Designing a nanobody against a helix-turn-helix protein

The surface this nanobody covers is mostly helical, with a run of acidic and polar side chains beside a patch of leucines and aromatic rings. It belongs to a helix-turn-helix domain containing protein from Actinomycetes.

Target sequence: MKADRPRRARQLGSEQVEQLIADYQSGATVYELGDRFGIERRTVSNILHRHGVPMRRRGLSPEQVDDAIHLYKLGWSLARVGDHFGVNHTTVLNKLRERGIPTRDSHGRPRVEAGGTR

Starting nanobody: EVKLVESGGGLVQPGGSLRLSCAASGGDLELIGMGWYRQTPGKQRDLVADISLSGRIKYGDSVKGRFTISRDNTKNTVYLQMNSLKPEDTAVYYCARKDPRRGGYDERNYAYWGQGTQVTVSS

Here is the predicted structure of the unmutated complex.
């Protein structure tokens, strides 16, 4: 049986909506679901919202990482940046390292990893 | 409390220009992404332009090259310069402010909206 590619303008039936929600709750992204169900990503998000499905929080988005780098280069501490975006400062630190941004402590000293009890 | 007040809308001939302003108060607006959306009757709100804290700009496809978004943090104001206006640009234009704790351009990530300003392009 040949698989037909779904059209992007298709309306989803109730069983397809249930499957879309289940897939999302199992970890699929809205981009993956758009491709799977042949609909726009905005439509996936609207379906999830309409059915009361909470959107996952995944640290910092790429846009938020760009803004975090901007604030850091303006002199903000990692803690202050983290508070601004509602994430832990270690989340900010890790994203800066992934992007190759040199890091410092709040006084310009080399960063020293704290012990595990704090 | 956050308040967004749009101004600068009006009636203009095709090919004309308008400059919209969005004055914002309440909170640290220099630290927040801002956007412009527009809505015609019977349609959903469409992204017109967004400017992030870091200066990243995104335009809707139909306005790219004709509209320019900018911000003046000393006045807590975001501007939309609209050039080469066409009748299809007729809409209510809304200013919106992002929640910094939510990412992306989904309209649900904008926590505050202005009341809108009417732009009418007609000969």
């Amino acid at each position: 049986m040949k698989a037909d590619r779904p059209r992007r303008a298709r309306q989803l039936g109730s069983e397809q909506v249930e499957q879309l929600i289940a897939d999302y709750q199992s970890g699929a992204t809205v981009y993956e679901l758009g491709d799977r169900f042949g609909i726009e990503r905005r439509t996936v998000s609207n379906i999830l919202h309409r059915h009361g499905v909470p959107m996952r929080r995944r640290g910092l988005s790429p846009e938020q990482v760009d803004d975090a780098i901007h604030l850091y280069k303006l002199g903000w501490s990692l803690a202050r940046v983290g508070d601004h975006f509602g994430v832990n400062h270690t989340t900010v630190l890790n994203k800066l390292r992934e992007r190759g941004i040199p890091t410092r402590d709040s006084h310009g000293r080399p960063r020293v990893e704290a012990g595990g009890t704090r | 409390e956050v308040k967004l007040v749009e101004s600068g809308g009006g009636l203009v001939q095709p090919g004309g220009s308008l400059r919209l302003s969005c004055a914002a108060s309440g909170g640290d607006l220099e630290l927040i992404g801002m956007g412009w959306y527009r809505q015609t009757p019977g349609k959903q709100r469409d992204l017109v332009a967004d400017i992030s804290l870091s200066g990243r700009i995104k335009y809707g496809d139909s306005v790219k090259g004709r509209f320019t978004i900018s911000r003046d943090n000393t006045k807590n104001t975001v501007y939309l310069q609209m050039n080469s206006l066409k009748p299809e640009d007729t809409a209510v234009y809304y200013c919106a402010r992002k929640d910094p704790r939510r990412g992306g351009y989904d309209e649900r990530n904008y926590a505050y909206w202005g009341q809108g300003t009417q732009v009418t392009v007609s000969s």

Every structure and every shift in binding described here is predicted, not measured. Numbering is sequential along each chain, rather than by an antibody scheme. Each mutant is built on and compared with the reference, the best design so far.

At the start, the binder's CDR1 loop lies against target Trp76 and His84, CDR2 follows the helix bearing target Asp66 and Asp67, and CDR3 reaches target Gln64 and Asp83 through Gly86.

The Arg108→His mutant is predicted to engage the target about as strongly as the reference does. Neither side chain holds a lasting contact from this CDR3 position, so there seems little to gain or lose. The starting design remains the reference.

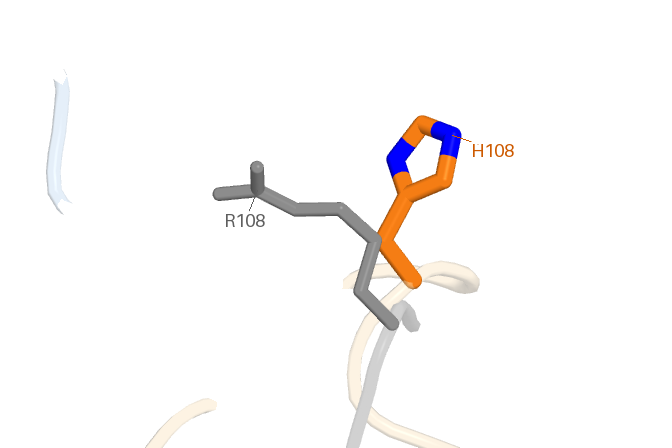
Arg108→His, with the old side chain gray and the new one orange; target residues, blue in the close-ups, are too distant to appear here. The close-ups each come from a single predicted structure, whose polar contacts are dashed; a bond that most other predictions lack is treated as absent in the text.

The computed verdict on Gly103→Gln is greatly improved binding. Glycine in this CDR3 position only grazes target Ser61 and Gln64. Glutamine rests against both, and hydrogen bonds to Gln64 and the backbone of target Gly59 as the binder shifts its pose. A long side chain whose amide both donates and accepts hydrogen bonds plausibly suits this polar spot. This mutant becomes the reference.

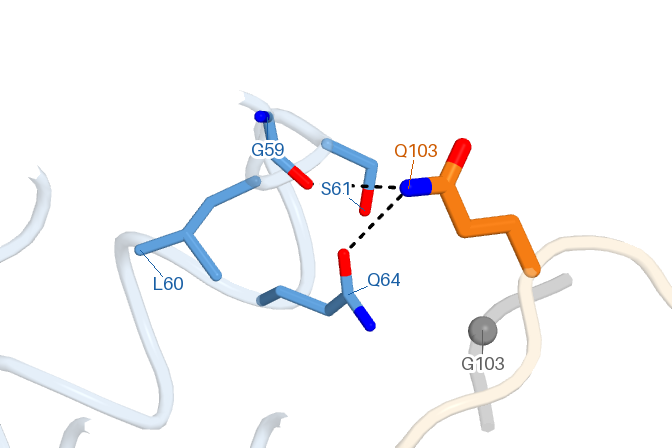
Gly103→Gln with target Gly59, Leu60, Ser61 and Gln64.

I'd call Glu30→Asp + Leu31→Val + Leu53→Tyr + Ser54→Pro a heavy loser for predicted binding. Binder position 30 is peripheral before and after. Val31 reaches target Leu71 but gives up Trp76 and the backbone hydrogen bond to His84. Tyr53 keeps only target His70, where leucine also met Asp67 and Leu71. Pro54, lacking a hydroxyl and a backbone NH, loses serine's hydrogen bonds to target Asp67, and binder Ser52 loses its own in the altered pose. Stripping Asp67 of partners is a likely cost, though no single change can be blamed. None is kept.

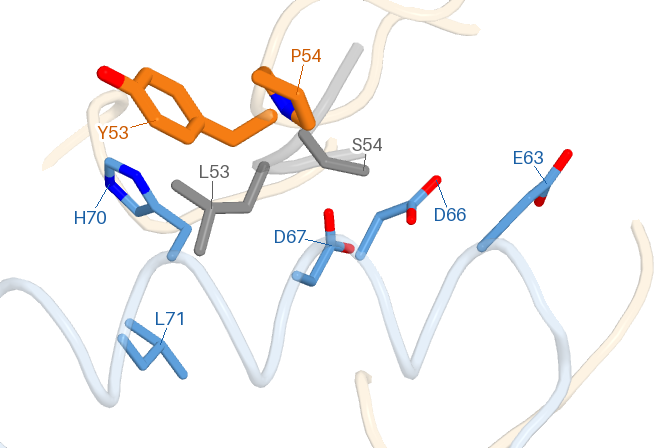
Leu53→Tyr + Ser54→Pro with target Glu63, Asp66, Asp67, His70 and Leu71.

Here is the call for Ile32→Asn: predicted binding is up. Isoleucine at this CDR1 position has no persistent contact, and asparagine merely brushes target His84, so the contacts do not explain the gain. Asn32 joins the reference.

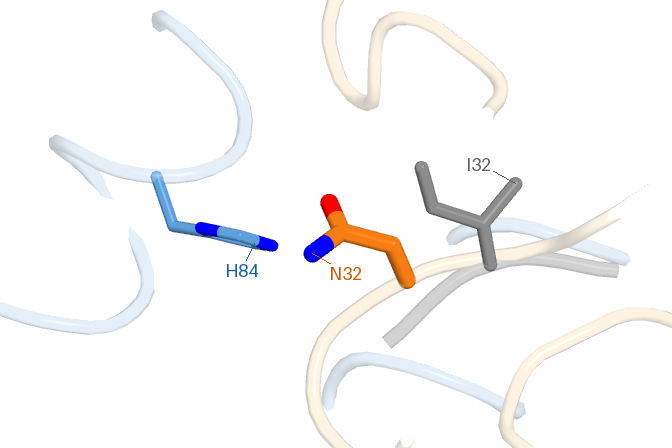
Ile32→Asn with target His84.

Versus the reference, Tyr105→Lys is expected to be the weaker binder. In CDR3, tyrosine's hydrogen bond to target Glu63 becomes a salt bridge, while binder Arg101 and Arg102 gain contact with target Tyr31 and Glu32, respectively. These apparent gains leave the loss unexplained, although a salt bridge need not repay the cost of pulling charges from water. The reference stands.

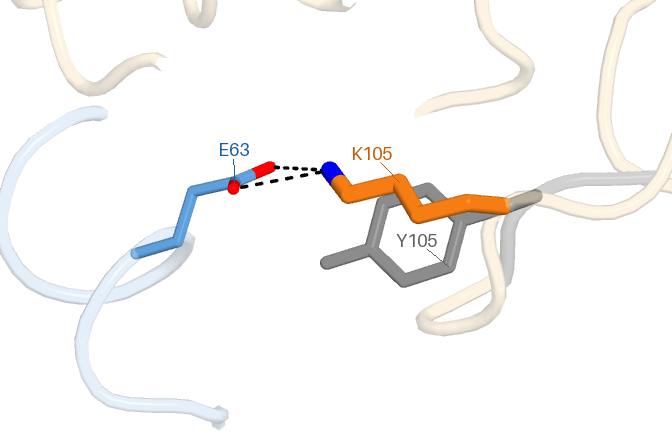
Tyr105→Lys with target Glu63.

According to the structural model, Asn109→Asp leaves binding about the same. Asparagine in this CDR3 position only skims target Ser26, and aspartate has no regular partner. So faint a contact is apparently dispensable, and the reference is unchanged.

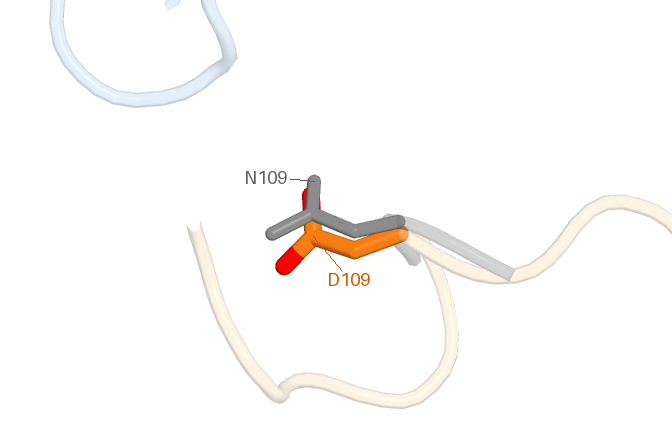
Asn109→Asp, with no target residue near enough to draw.

The Leu31→Phe mutant is modelled as engaging the target about as strongly as the reference. Phenylalanine retains leucine's contact with target Trp76 and backbone hydrogen bond to His84, and extends to Leu71 and Leu74. Meanwhile, binder Arg56 leaves target Pro62. Covering more of the hydrophobic patch brings no clear net benefit, so the reference stays.

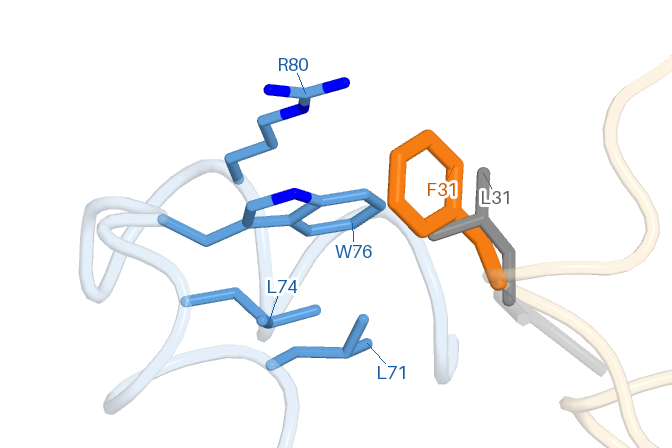
Leu31→Phe with target Leu71, Leu74, Trp76 and Arg80.

For Leu31→Phe + Tyr105→Lys + Asn109→Asp + Ala111→Asp, the predicted verdict is improved binding. Binder Phe31 again spreads over target Leu71, Leu74 and Trp76, and Lys105 replaces a hydrogen bond to target Glu63 with a salt bridge. Binder Asp109 drops its faint touch on target Ser26, and position 111 has no stable contact before or after. Elsewhere, binder Ser54 gains target His70, and binder Lys98 loses its salt bridge to Glu63.

Three of these changes are neutral or harmful alone, which makes it tempting to credit Asp111. But that change is not tested alone, and the effects may depend on one another. All four pass into the reference together.

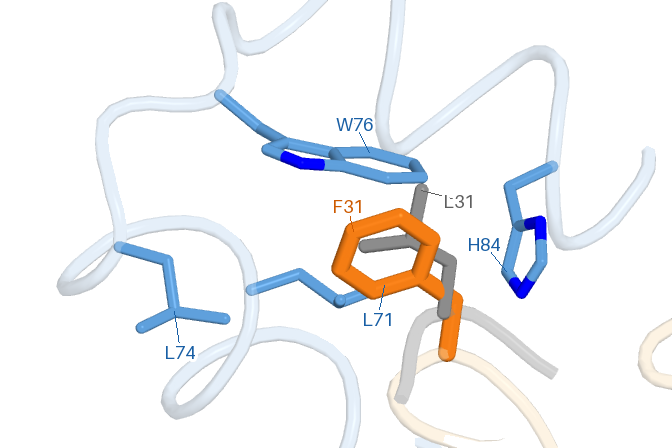
Leu31→Phe in the combined mutant, with target Leu71, Leu74, Trp76 and His84.

I'd call Arg108→Ser neutral for predicted binding. In the current reference, arginine leans on target Ser26, which the shorter serine hardly reaches, and the mutant also loses the contact between binder Ser54 and target His70. Neither contact appears essential. Arg108 stays.

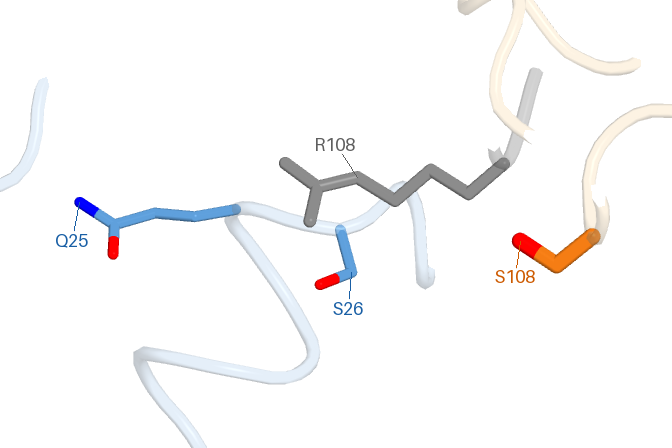
Arg108→Ser with target Gln25 and Ser26.

The call for Arg102→Ala is that computed binding is down. This CDR3 arginine hydrogen bonds to the backbone of target Ser26 and lies against Gly27. Alanine instead makes a backbone hydrogen bond to target Gln64. The binder repositions, and its Ser52, Gln103 and Lys105 lose interactions with target Asp67, Ser61 and Glu63, respectively. Arginine's reach may therefore steady the wider interface, and it is retained.

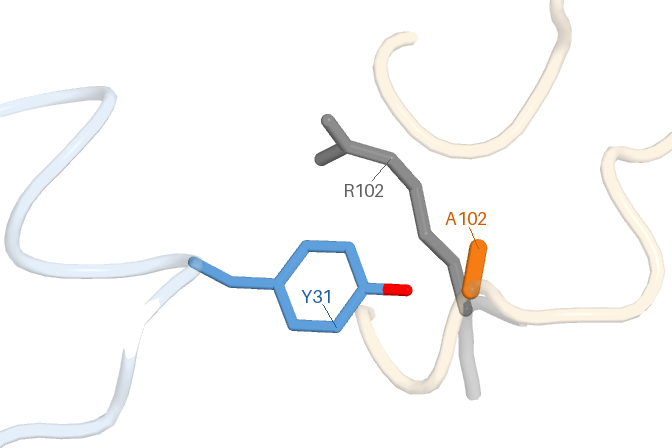
Arg102→Ala with target Tyr31.

Against the reference, Ser54→Thr is predicted to be about an equally good binder. Threonine preserves serine's contacts with target Asp66, Asp67 and His70, including the hydrogen bonds to Asp67, although binder Ser52 loses its bond to that residue. The shared hydroxyl probably explains the tolerance. The reference keeps serine.

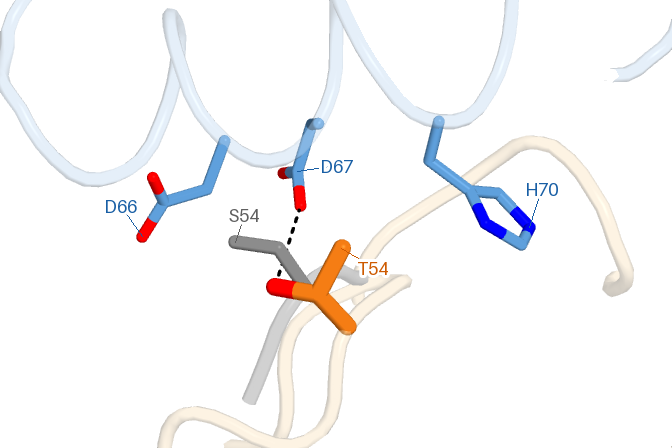
Ser54→Thr with target Asp66, Asp67 and His70.

As modelled, Arg101→Tyr leaves binding essentially unaffected. Both residues hydrogen bond to the backbone of target Asp83 and sit against Phe85 and Gly86. In a shifted pose, tyrosine adds target Val30, Arg41 and His84, plus a backbone hydrogen bond to Arg58. The shared contacts may be the ones that matter, and the change is not adopted.

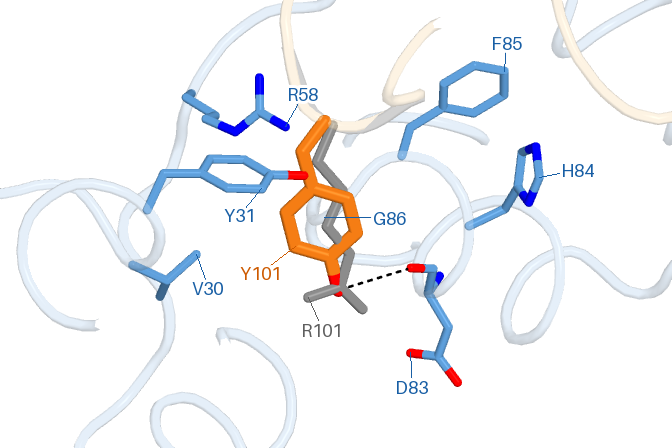
Arg101→Tyr with target Val30, Tyr31, Arg58 and Asp83 through Gly86.

The Phe31→Met mutant is expected to engage the target about as well as the reference. Methionine gives up target Leu71 and Leu74 but holds Trp76 and the backbone hydrogen bond to His84, much as leucine does. Binder Ser54 loses target His70, while binder Leu53 gains a backbone hydrogen bond to target Asp67 and binder Gln103 meets target Arg57, perhaps in compensation. Phe31 remains.

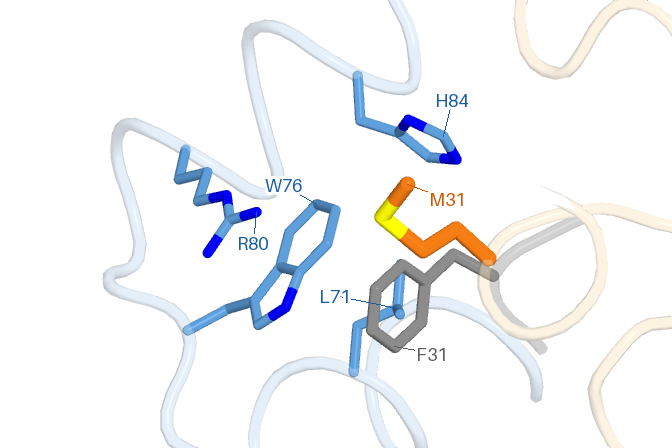
Phe31→Met with target Leu71, Trp76, Arg80 and His84.

The computed verdict on Arg101→Ser + Arg102→Glu + Lys105→Asp + Arg108→Ser is greatly worsened binding. Binder Ser101 trades target Asp83, Phe85 and Gly86 for a backbone hydrogen bond to Arg58. Glu102 trades target Ser26 and Gly27 for a hydrogen bond to Tyr31. Binder positions 105 and 108 release target Glu63 and Ser26, and CDR2 loses contacts too. Making CDR3 much more negative probably suits this acidic surface poorly, but the effects of charge and lost reach cannot be separated. The mutant is discarded.

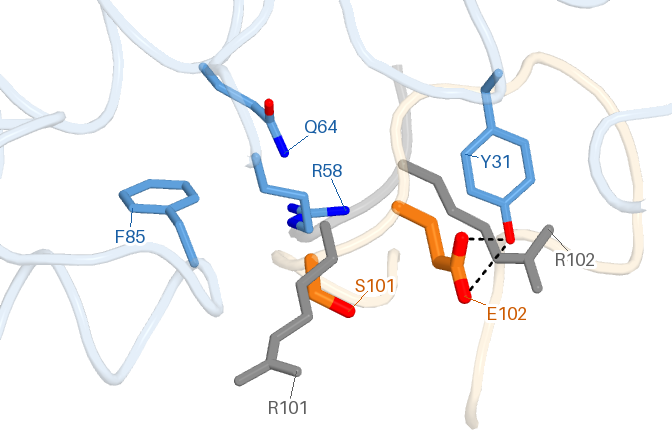
Arg101→Ser + Arg102→Glu with target Tyr31, Arg58, Gln64 and Phe85.

I'd call Ser54→Tyr a loser for predicted binding. Tyrosine keeps target His70 and the backbone hydrogen bond to Asp67, but loses the side-chain bond to Asp67 and the packing against it and Asp66. Binder Ser52 also loses its bond to Asp67. Since threonine is tolerated, the hydroxyl probably needs to sit near the backbone. Ser54 is kept.

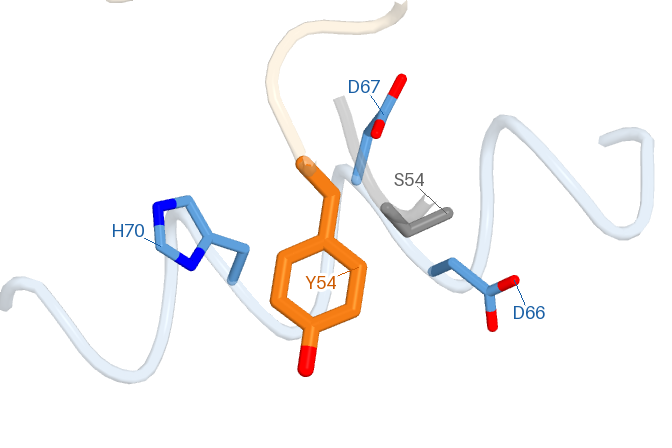
Ser54→Tyr with target Asp66, Asp67 and His70.

The best design overall carries Leu31→Phe + Ile32→Asn + Gly103→Gln + Tyr105→Lys + Asn109→Asp + Ala111→Asp. It is predicted to bind far better than the start, with moderate confidence in the modelled interface.

Final nanobody: EVKLVESGGGLVQPGGSLRLSCAASGGDLEFNGMGWYRQTPGKQRDLVADISLSGRIKYGDSVKGRFTISRDNTKNTVYLQMNSLKPEDTAVYYCARKDPRRQGKDERDYDYWGQGTQVTVSS

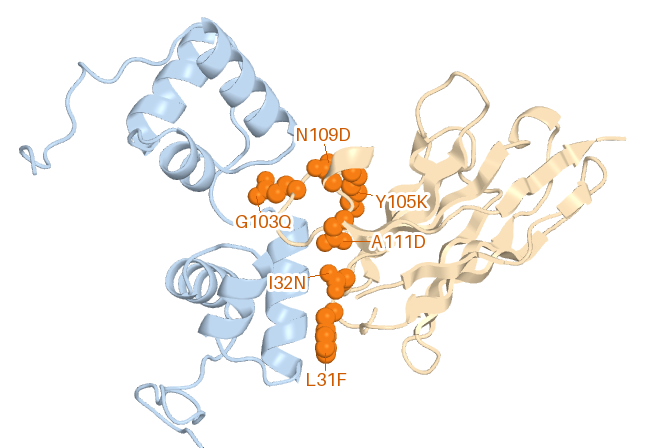
The final complex, with the target pale blue, the binder pale orange and side chains that differ from the start as orange spheres.

The predictions favor a binder that uses all three loops. In CDR3, they favor glutamine at 103 for target Gly59, Ser61 and Gln64, and arginine at 102 for the backbone of target Ser26. Binder Pro100 lies against target His84 and Phe85, and position 101 accepts arginine or tyrosine. In CDR2, Ser52, Leu53 and a small hydroxyl side chain at 54 surround target Asp67, while binder Arg56 pairs with target Asp66. In CDR1, leucine, phenylalanine or methionine at 31 can cover target Trp76, and asparagine is preferred to isoleucine at 32. Binder Lys105 is favored only with its accompanying changes.

The predictions argue against a bulky ring at binder position 54, trimming 102 to alanine, and combinations that dismantle the hydrogen bonds to target Asp67 or replace the basic residues of CDR3 with small or acidic ones.